Substitutions in a minibinder against a Bacteroides ovatus acyltransferase

The target is an acyltransferase from Bacteroides ovatus, possibly just one domain of it. The site is a mostly helical, hydrophobic surface near the N-terminus of the sequence shown, with some basic side chains.

Target: MLVIFLIHTYLYWGTSDRIRVICAKLIFKKSGNIDVINRRVYFGNGTNIVIGHHSTLGAQVNIPNDTIIGNYVMISRQTHILHGNHEFSRIDIPIKLQGDQGDRQTIIEDDVWIGMRSFLTPGRKLKKGTIVAACSVLTKDFDEYTVVGGNPAHFIKSRKL

Starting binder: SMPLMLMEDILKAMREIIPPEENPKYYKRVEELIEEFKASDDPDEQEAILEQALEVALALKNA

Predicted starting complex, target first:
Amino acid sequence: MLVIFLIHTYLYWGTSDRIRVICAKLIFKKSGNIDVINRRVYFGNGTNIVIGHHSTLGAQVNIPNDTIIGNYVMISRQTHILHGNHEFSRIDIPIKLQGDQGDRQTIIEDDVWIGMRSFLTPGRKLKKGTIVAACSVLTKDFDEYTVVGGNPAHFIKSRKL
Amino acid sequence: SMPLMLMEDILKAMREIIPPEENPKYYKRVEELIEEFKASDDPDEQEAILEQALEVALALKNA
Repeated sequence: MLVIFLIHTYLYWGTSDRIRVICAKLIFKKSGNIDVINRRVYFGNGTNIVIGHHSTLGAQVNIPNDTIIGNYVMISRQTHILHGNHEFSRIDIPIKLQGDQGDRQTIIEDDVWIGMRSFLTPGRKLKKGTIVAACSVLTKDFDEYTVVGGNPAHFIKSRKL
Repeated sequence: SMPLMLMEDILKAMREIIPPEENPKYYKRVEELIEEFKASDDPDEQEAILEQALEVALALKNA
């Protein structure tokens, strides 16, 4: 429908923070009281996205159309989440001819903070209270309440006393 | 400008998703908001009008 296309256009280009949030609530599968959807956020069609209360998507964040986001999540600007990879298990034909490994959903639990310009490989599960340091490349999952960072990201410290 | 034309286009397109037979009060509200938008010269007022119209659509989705 024309209105759906125009709503997506406003989400990417529009200048009102309040209107961008309402537009996101109209598109997403399920939404709480979203705090901020910043400018130039991309999520494809977004119709399978779930986002909880008081979460923020920073400017130029790029997430798959089925990302699950909990409450009080901060995804800082320019973070990019991949959905799938090329298949490459064979060496007898070019990678381009091997197809894809399939899409893998990312789940971000409550109280997660992903630092700016971080990159997540497909199918990450960020457990409650995780902090991903800025400019990290997350290629595996870690325990709840951890600080992780680097390329590839590694355990830095536990937040638990 | 581009933002103003986009806002007006959204408002007009919302009539397509609010059937007057099923939602006459919401349909009437959106028509009123379109006329208010056309009469306004204030960008902040125009944004508030669009916001109100989109809240109507959100209320229908959440009903």

The 63-residue binder lays helix 1 against target L2, V3, L6, T9 and Y10, and helix 3 along the stretch from target S16 to F28. All structures and binding effects here are computed, not measured. Each step changes the parent, meaning the best design so far. Substitutions are always in the binder, and target residues are labelled as such.

Step 1. M5N+I17K+E47F+E55A. I17 rests on target V3, E47 on target S16 and I19, and E55 on target I22, while M5 has no steady partner. Predicted affinity turns out far lower. The variant has no reliable pose, so blame is hard to assign, though lysine seems a poor partner for valine.

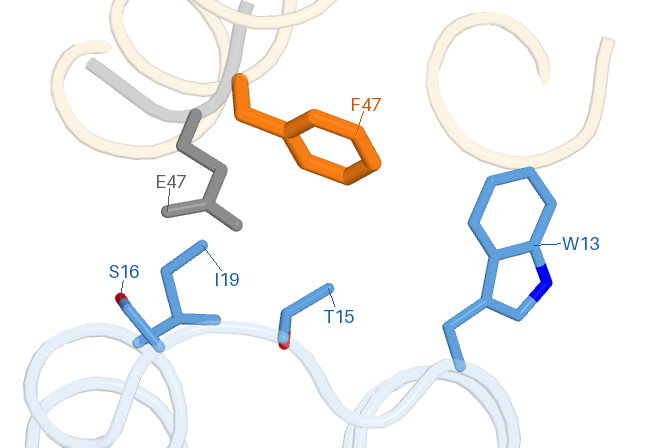
E47F near target W13, T15, S16 and I19, with the old side chain gray, the new one orange and target residues blue. Each close-up shows one of several predicted models, with close polar atoms joined by dashes; the text follows the consensus of the predictions, so the two can differ.

Step 2. E47I+E51R. Both glutamates touch target I19, and E51 also forms a salt bridge with target R18. On this prediction, the pair would make binding much weaker. No dependable pose emerges. Facing arginine with arginine is the obvious suspect, but E47I may contribute.

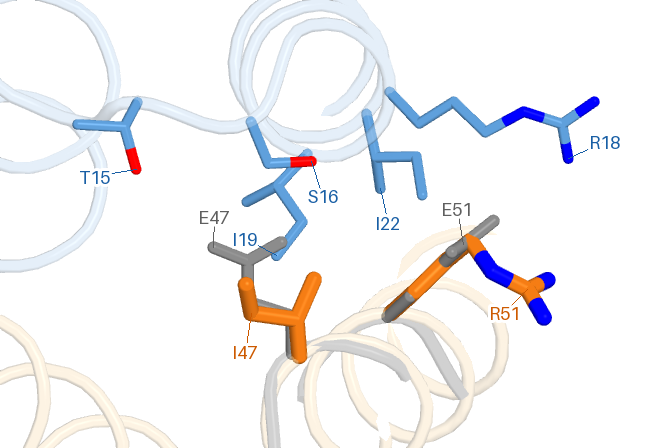
E47I+E51R beside target S16, R18, I19 and I22.

Step 3. L6Y+I10K+E16Y+E55L. Binder L6 and I10 cover target L6 and Y10, E16 grazes target M1 and L2, and E55 meets target I22. Modelled affinity falls sharply against the parent. The placement is uncertain; a charge and a bulky ring may fit this hydrophobic patch badly.

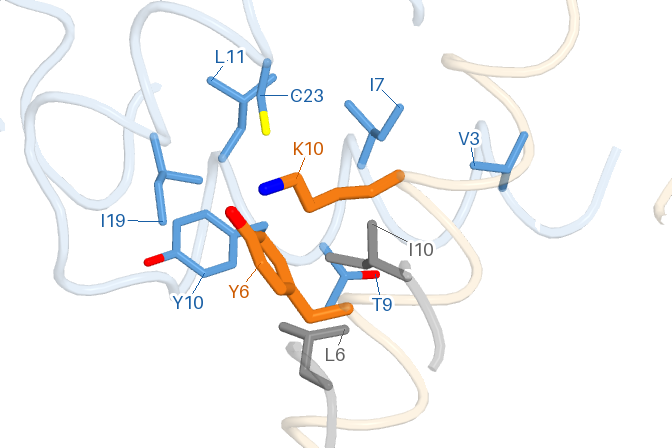
L6Y+I10K near target V3, I7, T9 and Y10.

Step 4. D9E. The aspartate, in helix 1, only brushes target L6. The predicted advantage goes to the variant, which becomes the parent. E9 lies against target L2, V3 and L6, probably because its extra methylene extends its reach. Binder M2 and M5 also join the interface, while I10 loses target L6 and Y10.

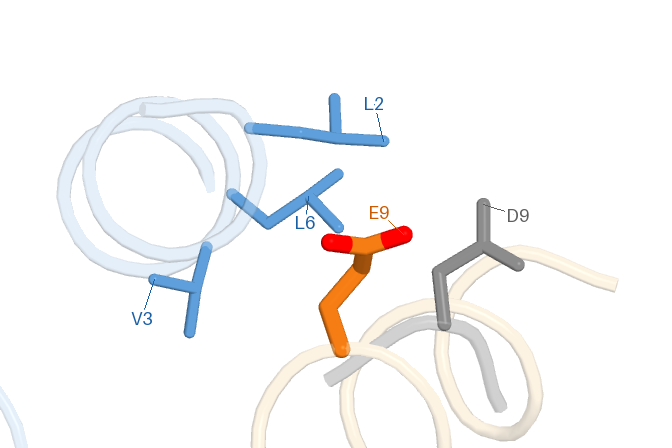
D9E with target L2, V3 and L6.

Step 5. K61S. This lysine, near the end of helix 3, hydrogen bonds to the backbone of target K25, L26 and F28. With serine there, engagement will likely be badly impaired. This substitution alone leaves no credible pose. Lysine presumably caps exposed carbonyls at the end of the target helix, which serine is too short to reach.

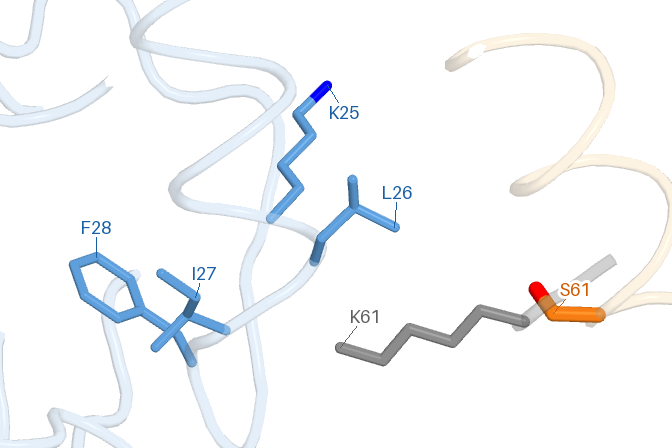
K61S beside target K25, L26, I27 and F28.

Step 6. P3M+L6K+E47K+L50V. Binder L6 and L50 flank target Y10, with L50 also on target I19. P3 grazes target Y10, and E47 now only skims target S16 and I19. Computed affinity comes out far lower, with no settled pose. Burying lysine at position 6 is one plausible cost.

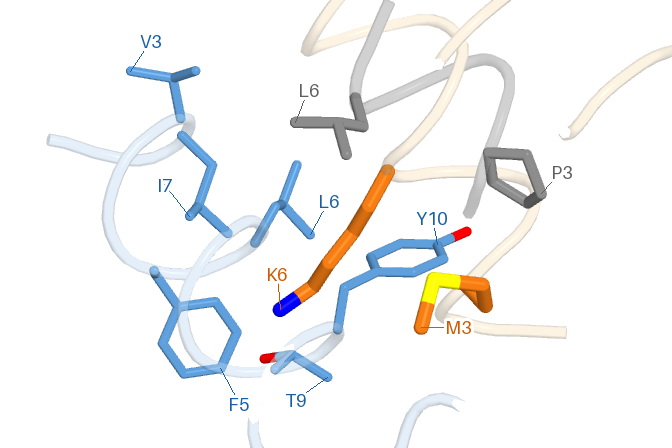
L6K+P3M near target L6, I7, T9 and Y10.

Step 7. L50F+E51R+L58A+K61Y. In helix 3, L50 touches target Y10 and I19, E51 pairs with target R18, L58 covers target I22, K25 and L26, and K61 holds the target backbone. The prediction is much weaker binding. The pose is unresolved, and losing K61 could be enough to explain that, given step 5.

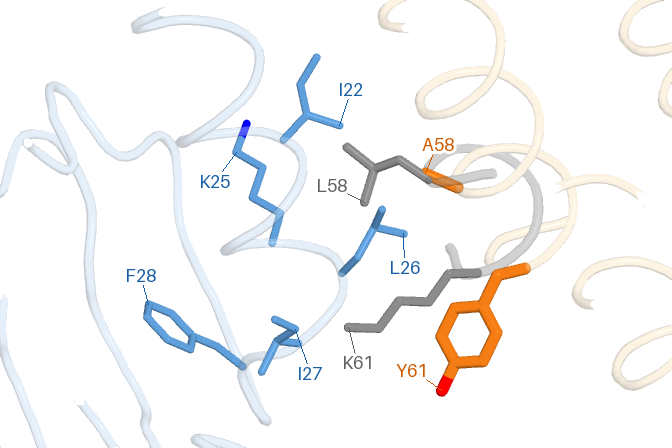
K61Y+L58A beside target I22, K25, L26 and F28.

Step 8. A57L. The alanine, in helix 3, makes marginal contact with target L26. Predicted affinity is greatly diminished. Leucine adds no real contact there, while E51 loses its salt bridge and L54 loses target I19, although helix 1 gains some packing. The extra bulk may shift how the helices sit.

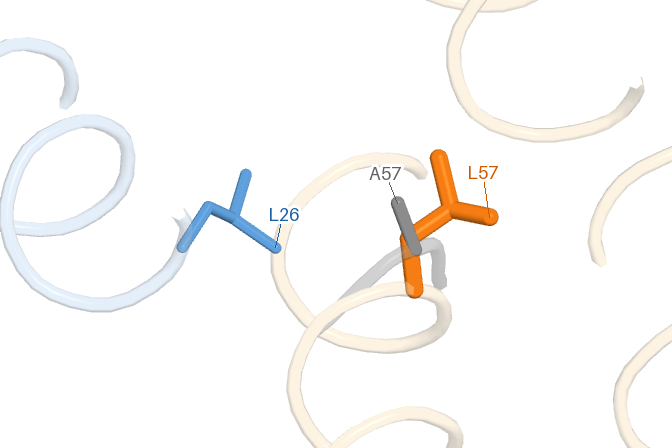
A57L next to target L26.

Step 9. M5L+L6V+E47K+L50H. Binder M5 and L6 lean on target L6, binder L6 and L50 on target Y10, and E47 lightly on target S16 and I19. The parent has a large predicted advantage. The variant finds no convincing pose, perhaps because shorter valine and polar histidine cover the hydrophobic surface poorly.

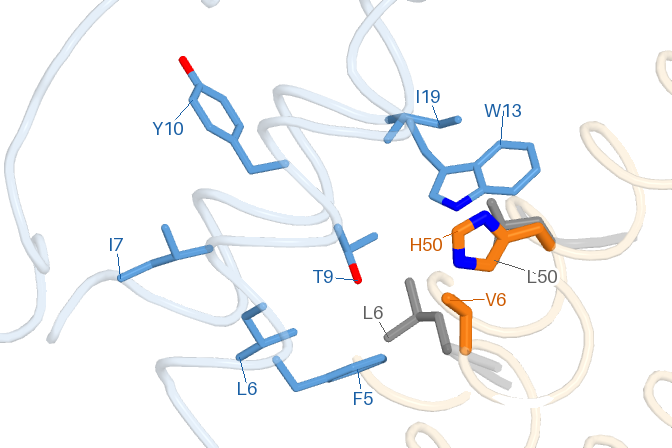
L6V+L50H near target L6, Y10 and I19.

Step 10. L50Q+L54M+E55Y+K61R. L50 and L54 share target I19, E55 now pairs with target R18, and K61 bonds to the target backbone. Engagement will likely suffer heavily, and no pose is trustworthy. Arginine keeps the charge at 61, but with the other substitutions present it cannot be judged alone.

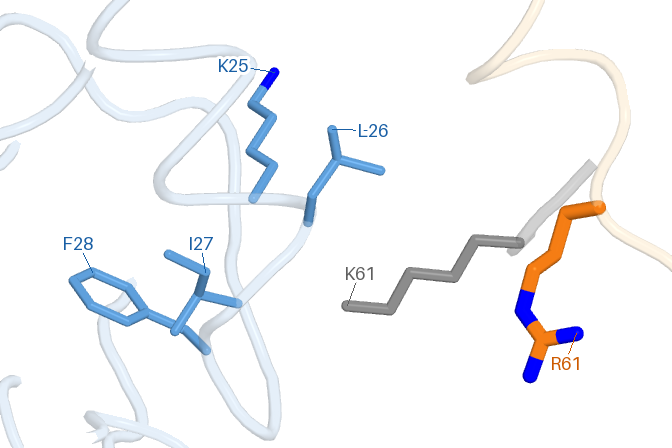
K61R beside target K25, L26, I27 and F28.

Step 11. P3H+I18Y. P3 just reaches target Y10, and I18 sits in a loop without steady target contact. Predicted affinity turns out higher, making this the new parent. H3 stacks against target Y10 and hydrogen bonds to it through both side chain and backbone; unlike proline, histidine has a backbone NH to offer. Y18 stays off the target, so H3 is the likelier cause, though it is not tested alone.

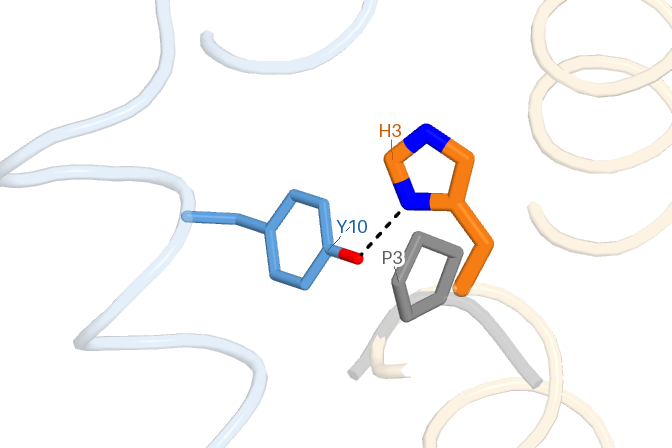
P3H with target Y10.

Step 12. H3Y+L6I+E9F+L58I. H3 bonds to target Y10, binder L6 and E9 share target L6, and L58 lies on target K25 and L26. These substitutions are predicted to make binding far weaker. No clear pose remains; a large ring at 9 or branching at 6 might crowd helix 1.

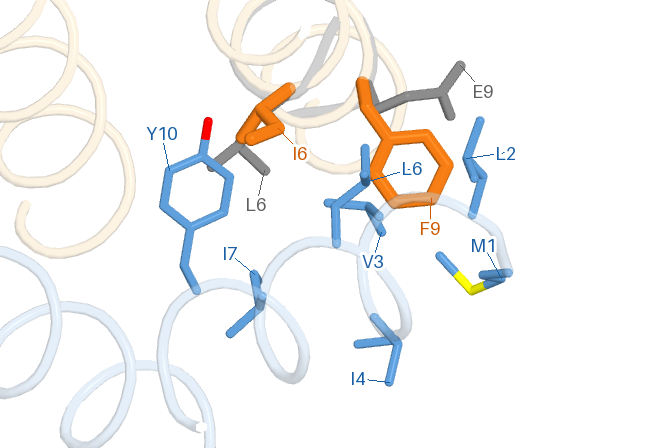
E9F+L6I near target L2, V3, L6 and Y10.

Step 13. E51D+L54M. E51 pairs with target R18, and L54 sits on target I19 and I22. Modelled affinity drops steeply, and the pose is in doubt. Both substitutions look conservative, but aspartate may be too short for the salt bridge, and methionine may fill the space differently.

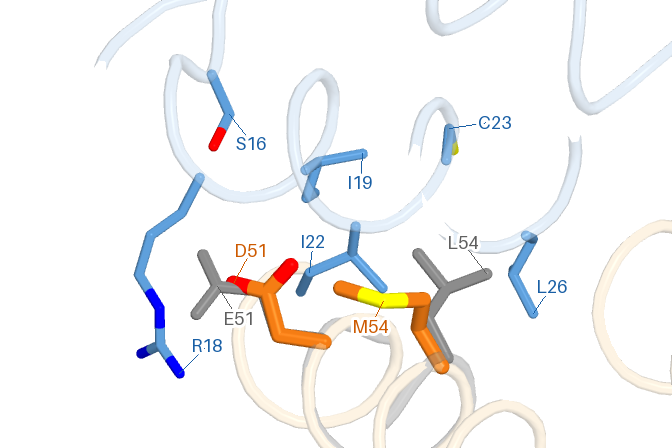
L54M+E51D beside target R18, I19, I22 and C23.

Step 14. E9Q. The glutamate lies across target L2, V3 and L6. The predicted comparison is about a tie, so the parent keeps E9. Glutamine touches the same residues, suggesting that length matters more here than charge.

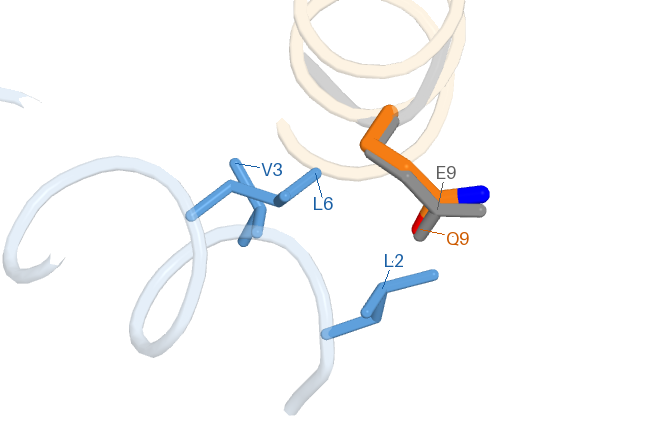
E9Q with target L2, V3 and L6.

Step 15. L6F+L58I. Binder L6 touches target L6 and Y10, and L58 touches target K25 and L26. Engagement will likely be impaired. F6 adds target I7 and C23, and I58 adds target I22, while L54 loses target I19. The contacts do not readily explain the decline, and touching more residues need not mean a better fit.

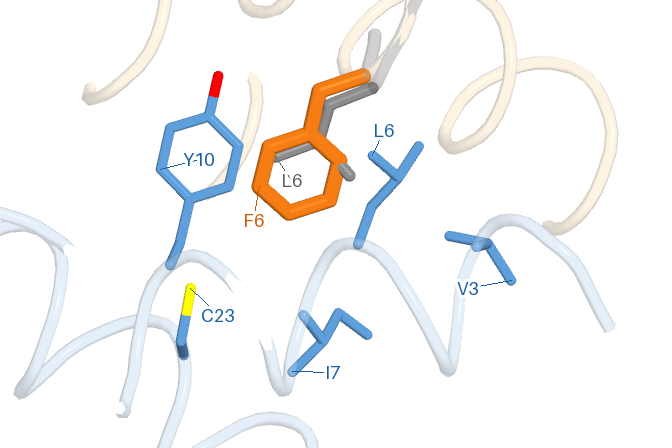
L6F among target V3, L6, I7, Y10 and C23.

Step 16. E55R+L58Y. E55 pairs with target R18 and touches target I22, while L58 rests on target K25 and L26. Computed affinity ends up far lower. Y58 gains a hydrogen bond to target S31, but R55 sits close to target R18 and K25. Repulsion in place of a salt bridge probably outweighs that gain.

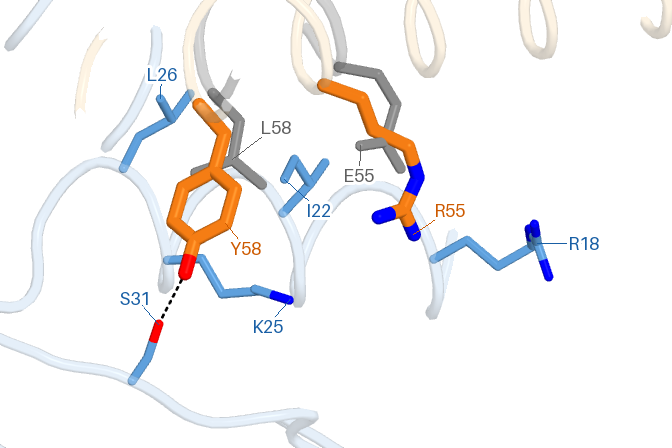
L58Y+E55R with target R18, I22, K25, L26 and S31.

Step 17. I10L+A13Y+P24E+V30M. I10 grazes target V3 and A13 rests on it, while P24 and V30, in helix 2, have no steady target contact. Binding is predicted to be stronger, and the variant is kept. L10 settles onto target V3, and Y13 covers target M1 and V3. Fuller hydrophobic coverage is a plausible reason, though E24 and M30, still off the target, could act through the fold.

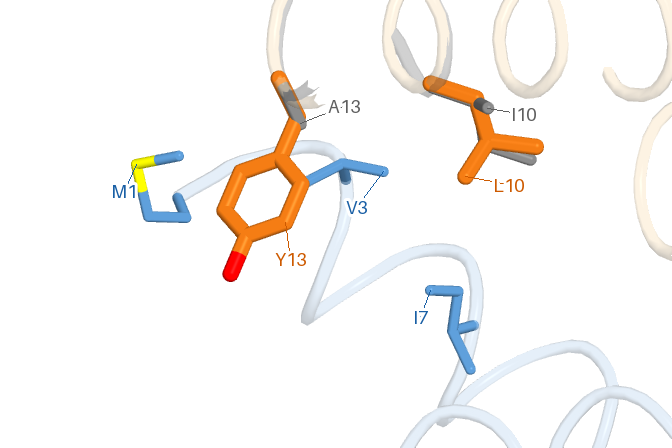
A13Y+I10L near target M1, V3 and I7.

The best design overall carries P3H+D9E+I10L+A13Y+I18Y+P24E+V30M. It is predicted to bind far better than the start, with a confidently modelled interface.

Final binder: SMHLMLMEELLKYMREIYPPEENEKYYKRMEELIEEFKASDDPDEQEAILEQALEVALALKNA

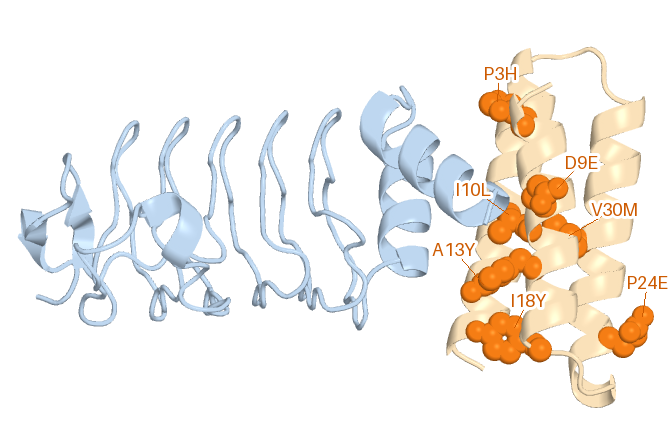
The final complex, with the target pale blue, the binder pale orange and side chains that differ from the start as orange spheres.

On helix 1, the predictions favor covering the target's hydrophobic N-terminus, with leucine at 6, a side chain as long as glutamate or glutamine at 9, and probably leucine at 10 and tyrosine at 13. Histidine at 3 appears to suit target Y10 by combining packing with hydrogen bonds.

On helix 3, they favor keeping leucines at 50, 54 and 58 along target I19, I22 and L26, and glutamates at 51 and 55 facing target R18, though that evidence comes from combined substitutions. Single substitutions support lysine at 61 for the target backbone and a small residue at 57. They argue against positive charge near target R18, lysine in the hydrophobic patch, and bulk added simply to touch more of the target.